# Side-chain swaps in a minibinder against V-type ATP synthase subunit F

The target is subunit F of a V-type ATP synthase. Its binding site combines largely hydrophobic strands and helices with loops carrying both nonpolar and charged residues.

Target sequence: MNYFLIGDEDAVLGFAMVGVPGRVAGTAAEAESAFNEAISSGETGIIIITEDAADLIRTRIDRYIFSEHFPLIVEIPGRRGRDPERPALREMVNKAIGINLS

Starting binder, 83 residues: MSREEDLEILKEYLSDFAKLLDKENAEIALKAVNESKTLEELLEKLVEAIEEMEKDVKSEMERGLIDVLADITVYVARIIRNS

Folding the sequences together gives this model.
């Protein structure tokens, strides 16, 4: 399975150390170009994208996820690291599954 | 696509992804994957596995990898909701 990372320089360099190729994207044009490259290869199973890079092309990602199941698009925190106010994994899971707390 | 097919694909993706983690975390992730027989079980075991990994995150790179695993786990929850 092939991975492709889109994000800031620190993320690209870090993931390259474990063998994940990627492109730095600081503008919408750069993020769009990187996204197109990842999809056009036909061999990418998972696109890893930092949240700030994803925000630059949010409409494109939302449209793609609506119409396509693969590759998986996975968002991670970017250059600023983890937000201390980031919800716990259990909160994110509960939101995604749609459970209402009573 | 059936729940059984989704489970098999997710287990394949997760097992391959685990190879990028450090040895200790890879072992935790693979145990969670291999022991799971349903999507619901996979979701629960992945949440527990990630919580265990987050107790002692040894590098920024490993934090990034755990974040990828967490987002895949949220995707499993979405599959369960939609199926």

All structures and effects on binding described here are computed, not measured. Each mutant is compared with the parent sequence, the best design up to that point.

## 1. D67E+V68E

Problem: Does D67E+V68E impair binding?

Solution: Yes, predicted binding is severely impaired. In the parent sequence, D67 forms a salt bridge with target R82, and V68 nestles among target F15, I48, V74 and I76. The mutant cannot be placed reliably. Burying a charge in that hydrophobic patch is a plausible cause, though neither swap is tested alone.

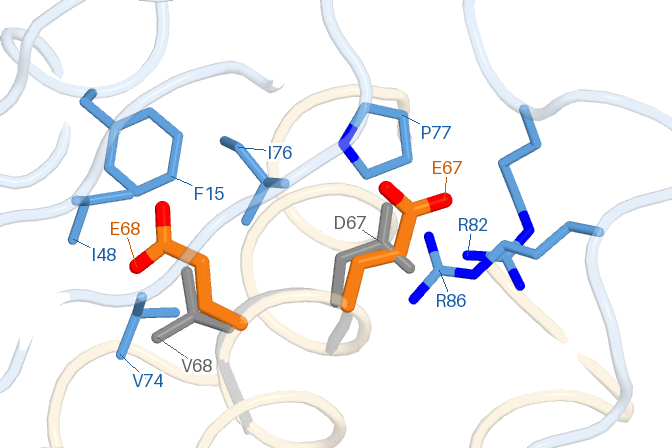
D67E+V68E laid onto the parent's pose, with old side chains gray, new ones orange, and target residues including F15, I76 and R82 blue. Dashes in these pictures mark polar contacts in a single prediction; only those that persist from model to model count as bonds in the text.

## 2. Y13E+I50V+R81K

Problem: What happens to affinity with Y13E+I50V+R81K?

Solution: Predicted affinity holds steady, and the parent sequence stays. Binder position 13 trades target M1, I46, F70 and L72 for N2 and G45, while positions 50 and 81 keep their partners. New hydrogen bonds, including binder D6 to target H69, may offset the lost aromatic packing.

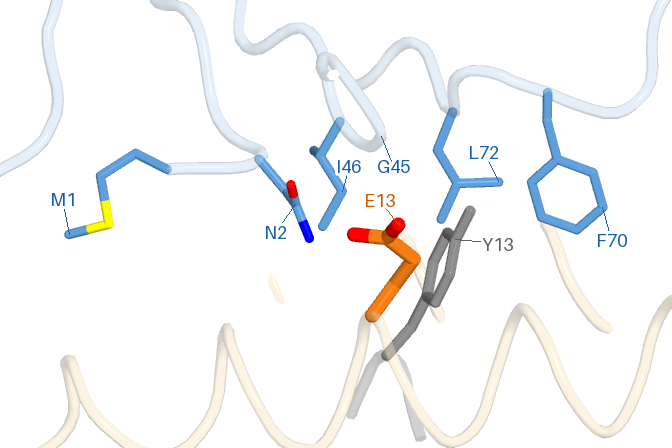
Y13E near target M1, N2, G45, I46, F70 and L72.

## 3. E48Q+D71H+V74I

Problem: Is E48Q+D71H+V74I predicted to improve on the parent sequence?

Solution: No, it is roughly equal and is set aside. Binder H71 adds a hydrogen bond to target R86, and binder I74 reaches target L89, but binder I80 loses target I97. Binder position 48 remains peripheral.

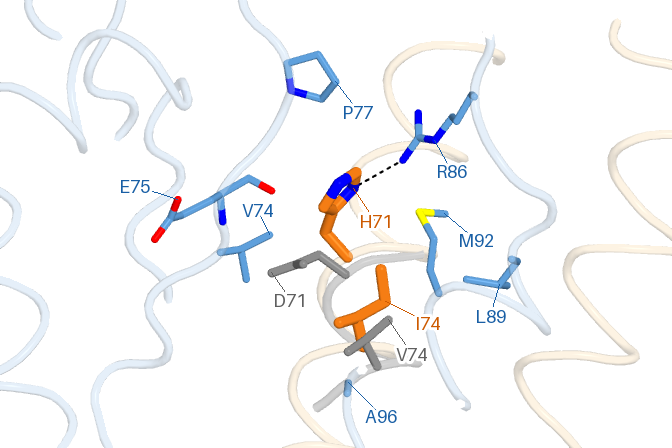
D71H+V74I near target E75, R86, L89 and M92.

## 4. I50V+I72M

Problem: Does I50V+I72M make a better or a worse binder?

Solution: A better binder, by prediction, and both swaps carry forward. Binder position 50 still rests against target L89, which binder A70 now also meets. Binder M72 grazes target L72 as well as I46 and V74. These small shifts do not clearly explain the gain.

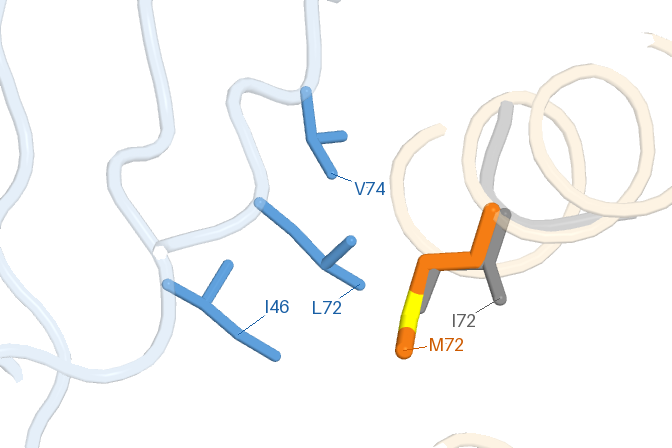
I72M near target I46, L72 and V74.

## 5. Y13H+D71N+R81E

Problem: In which direction does Y13H+D71N+R81E move binding?

Solution: Downward: modelled binding deteriorates. Binder H13 hydrogen-bonds to target N2 but lacks tyrosine's contacts with target M1 and L72, and binder D16 loses its hydrogen bond to target Y3. These losses may outweigh the new contacts of binder N71 and E81 with target R86 and I97, respectively.

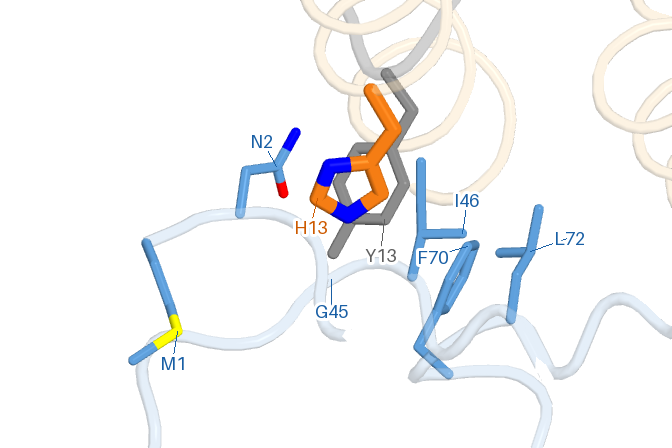
Y13H near target M1, N2, F70 and L72.

## 6. D67S+R81Y

Problem: Does D67S+R81Y impair binding?

Solution: Yes, predicted binding is impaired. Small, neutral serine gives up aspartate's salt bridge with target R82 and most of its packing against target I76 and P77. Binder Y81 gains contact with target I97, apparently too little to compensate.

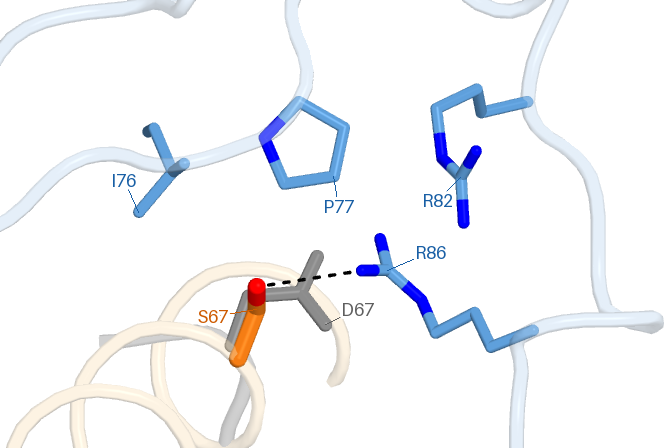
D67S near target I76, P77, R82 and R86.

## 7. G64R

Problem: What happens to affinity when G64R is introduced?

Solution: Predicted affinity rises sharply, and this mutant becomes the parent sequence. Glycine hardly reaches target F15, whereas arginine lies against it. Both the added packing and the removal of a flexible glycine from binder helix 4 probably help.

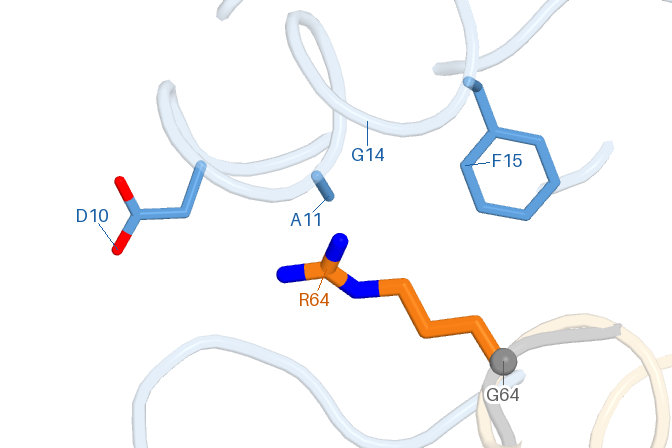
G64R near target D10, A11, G14 and F15.

## 8. M1P

Problem: Is M1P predicted to be an improvement?

Solution: No, it is roughly equal and is not kept. The binder's first methionine only brushes target F70, and proline makes no lasting contact, so little seems to be at stake.

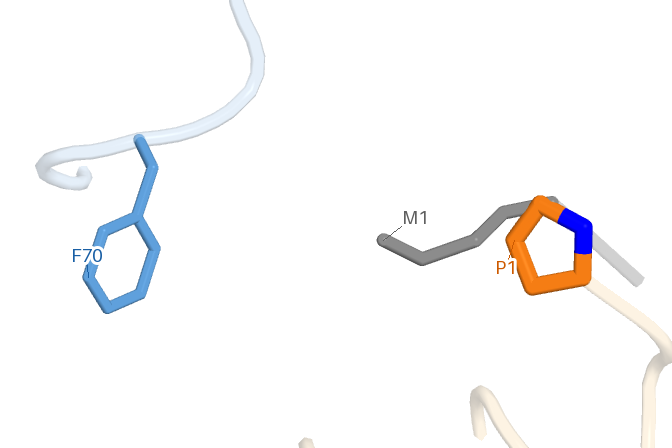
M1P with target F70.

## 9. M72I

Problem: Does M72I make a better or a worse binder?

Solution: Neither; computed binding stays comparable, and methionine remains for now. Isoleucine sits more loosely against target L72, while binder R64 picks up target I76. Either hydrophobic side chain appears acceptable here.

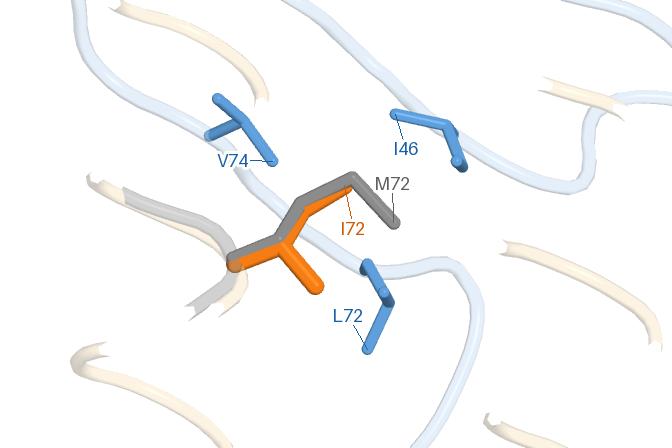
M72I near target I46, L72 and V74.

## 10. M1S+D16S

Problem: In which direction does M1S+D16S move binding?

Solution: Downward: predicted binding weakens. Binder S16 still hydrogen-bonds to target Y3 but no longer leans on target M1. Since the binder's first position tolerates proline, D16S is the likelier cause, though it is not isolated.

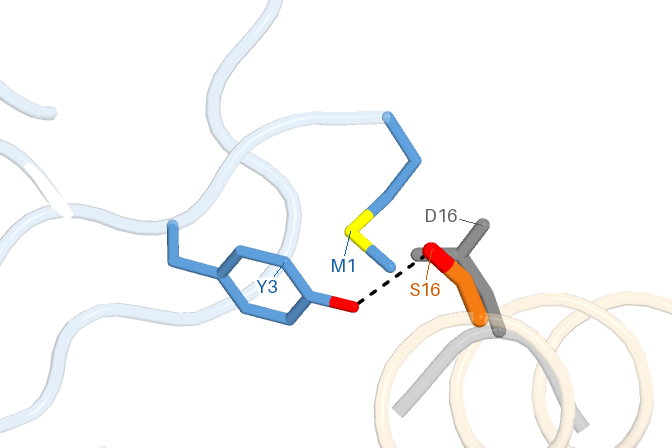
D16S near target M1 and Y3.

## 11. D16I

Problem: Does D16I impair binding?

Solution: Yes, modelled binding suffers greatly. Isoleucine keeps contact with target M1, but its side chain cannot hydrogen-bond to target Y3, and binder L20 also loses that tyrosine. Taken with the serine result, this suggests that aspartate's polarity and its shape or charge both count.

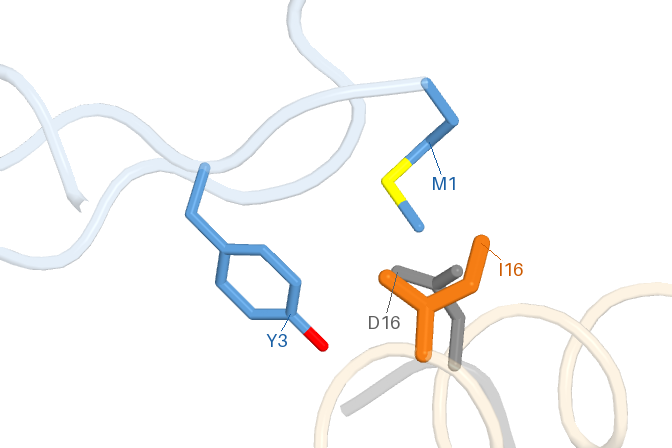
D16I near target M1 and Y3.

## 12. D71G+M72I+Y75A

Problem: What happens to affinity with D71G+M72I+Y75A?

Solution: Predicted affinity rises, and all three swaps carry forward. Binder positions 71 and 75 surrender hydrogen bonds to the target backbone at E75 and H69, while position 72 still meets target L72. Binder L10 gains target F70 and L72, and binder D6 bonds to target H69. Smaller side chains may let helix 1 settle closer, but no single swap can be credited.

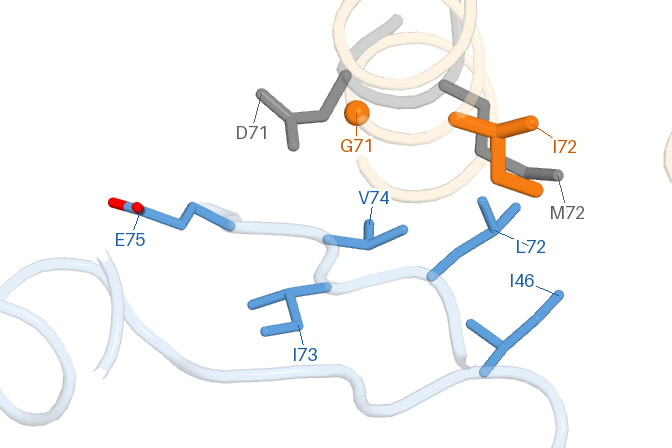
D71G+M72I near target L72, V74 and E75.

## 13. Y13D+E44K+I79T

Problem: Is Y13D+E44K+I79T predicted to improve on the parent sequence?

Solution: No, it is a step backward. Binder D13 gains hydrogen bonds but retains only target I46 among tyrosine's packing partners. E44K removes a salt bridge with target R90, and I79T removes packing against target H69 and F70. Any of these losses could contribute.

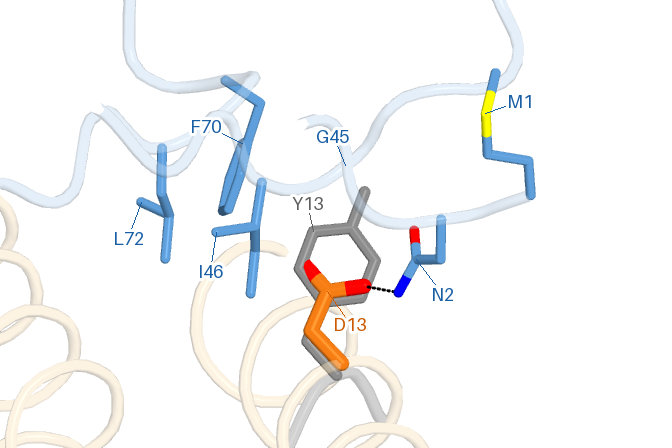
Y13D near target N2, I46, F70 and L72.

## 14. E48K+R64A

Problem: Does E48K+R64A make a better or a worse binder?

Solution: Neither; predicted binding is comparable, and the parent sequence stays. Binder position 48 remains marginal. Alanine loses the salt bridge that binder R64 now makes with target D10, yet still touches target F15. The gain from G64R therefore probably owes more to packing or helix stability than to charge.

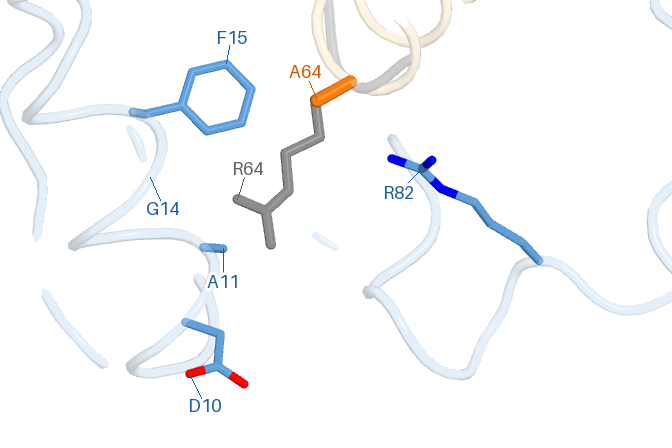
R64A near target D10, G14 and F15.

## 15. T73I+I80Y+R81H

Problem: In which direction does T73I+I80Y+R81H move binding?

Solution: Downward: computed binding deteriorates. Binder positions 73 and 80 keep target L89 and I97, respectively, while position 81 exchanges packing against target I97 for a hydrogen bond to the backbone of target A96. Binder R78 loses its bond to target I73. The contacts single out no cause.

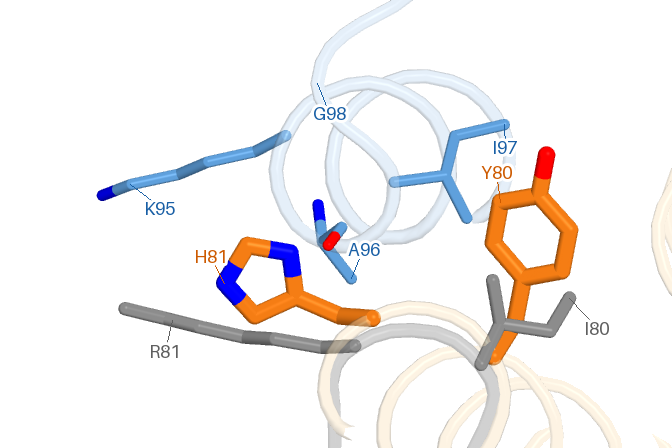
I80Y+R81H near target K95, A96, I97 and G98.

## 16. A75V+I79H

Problem: Does A75V+I79H impair binding?

Solution: No; predicted binding is left intact, though the swaps are not kept. Binder V75 only skims the target strand. Binder H79 preserves packing against target H69 and F70 and bonds to the H69 backbone, perhaps balancing hydrogen bonds lost by binder D6 and R78.

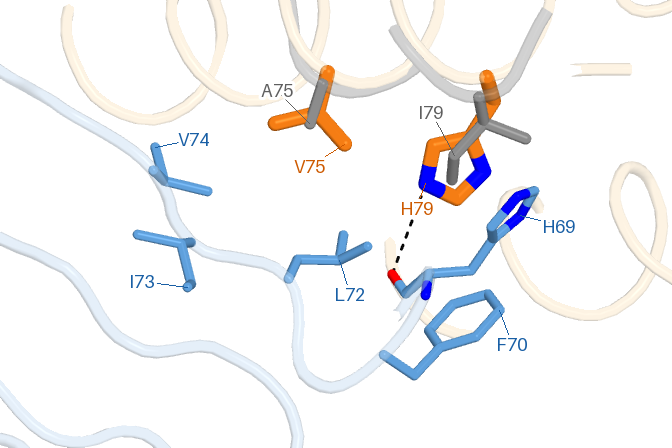
A75V+I79H near target H69, F70 and L72.

## 17. I9A+L10K

Problem: What happens to affinity with I9A+L10K?

Solution: Predicted affinity falls steeply. Binder I9 and L10 together cover target F70 and L72; alanine loses contact and lysine only grazes L72. Shortening one side chain and charging the other likely strips this hydrophobic patch of its cover.

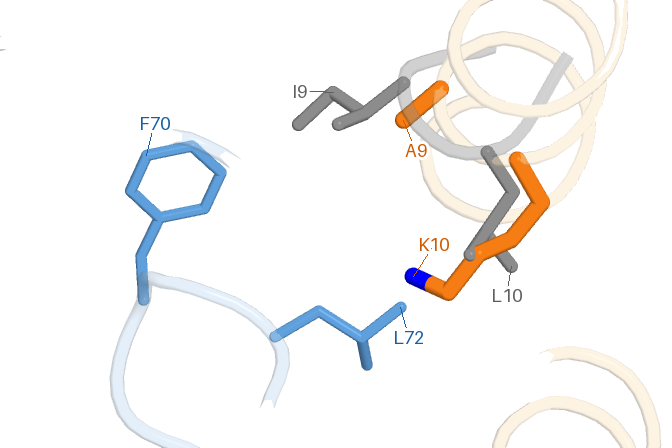
I9A+L10K near target F70 and L72.

## What this target wants from a binder

The best design overall is mutant 12, which differs from the start by I50V+G64R+D71G+Y75A and is predicted to bind far better.

Final sequence: MSREEDLEILKEYLSDFAKLLDKENAEIALKAVNESKTLEELLEKLVEAVEEMEKDVKSEMERRLIDVLAGITVAVARIIRNS

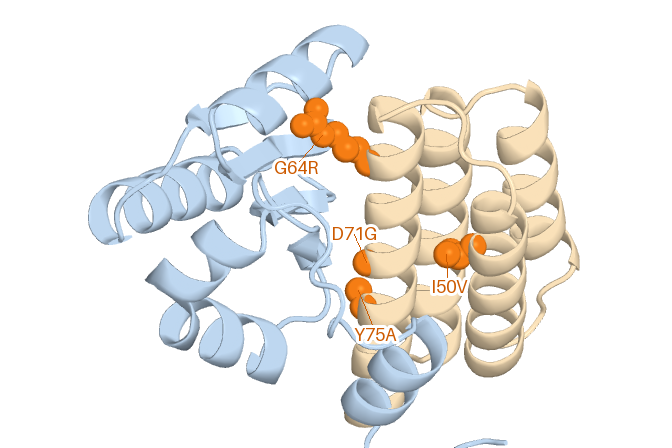
The final complex, with the target pale blue, the binder pale orange and side chains that differ from the start as orange spheres.

On binder helix 1, the predictions favor hydrophobic I9 and L10 against the target's F70 and L72 patch, and aspartate at 16 beside target Y3. Tyrosine at 13 packs most broadly, although one mutant with glutamate there holds level. On helix 3, the favored design sets aliphatic residues against target L89 and V93 and glutamates beside target R90.

On helix 4, the predictions favor arginine or alanine over glycine at 64, aspartate at 67 facing target R82, and nonpolar residues at 68 and 72. Small residues at 71 and 75 do well together, and isoleucine or histidine suits 79.

They disfavor isoleucine at 16 and, judging from combined swaps, charge at 10 or 68 and shortened side chains at 9, 16 or 67. Extra hydrogen bonds alone are no dependable route to better predicted binding.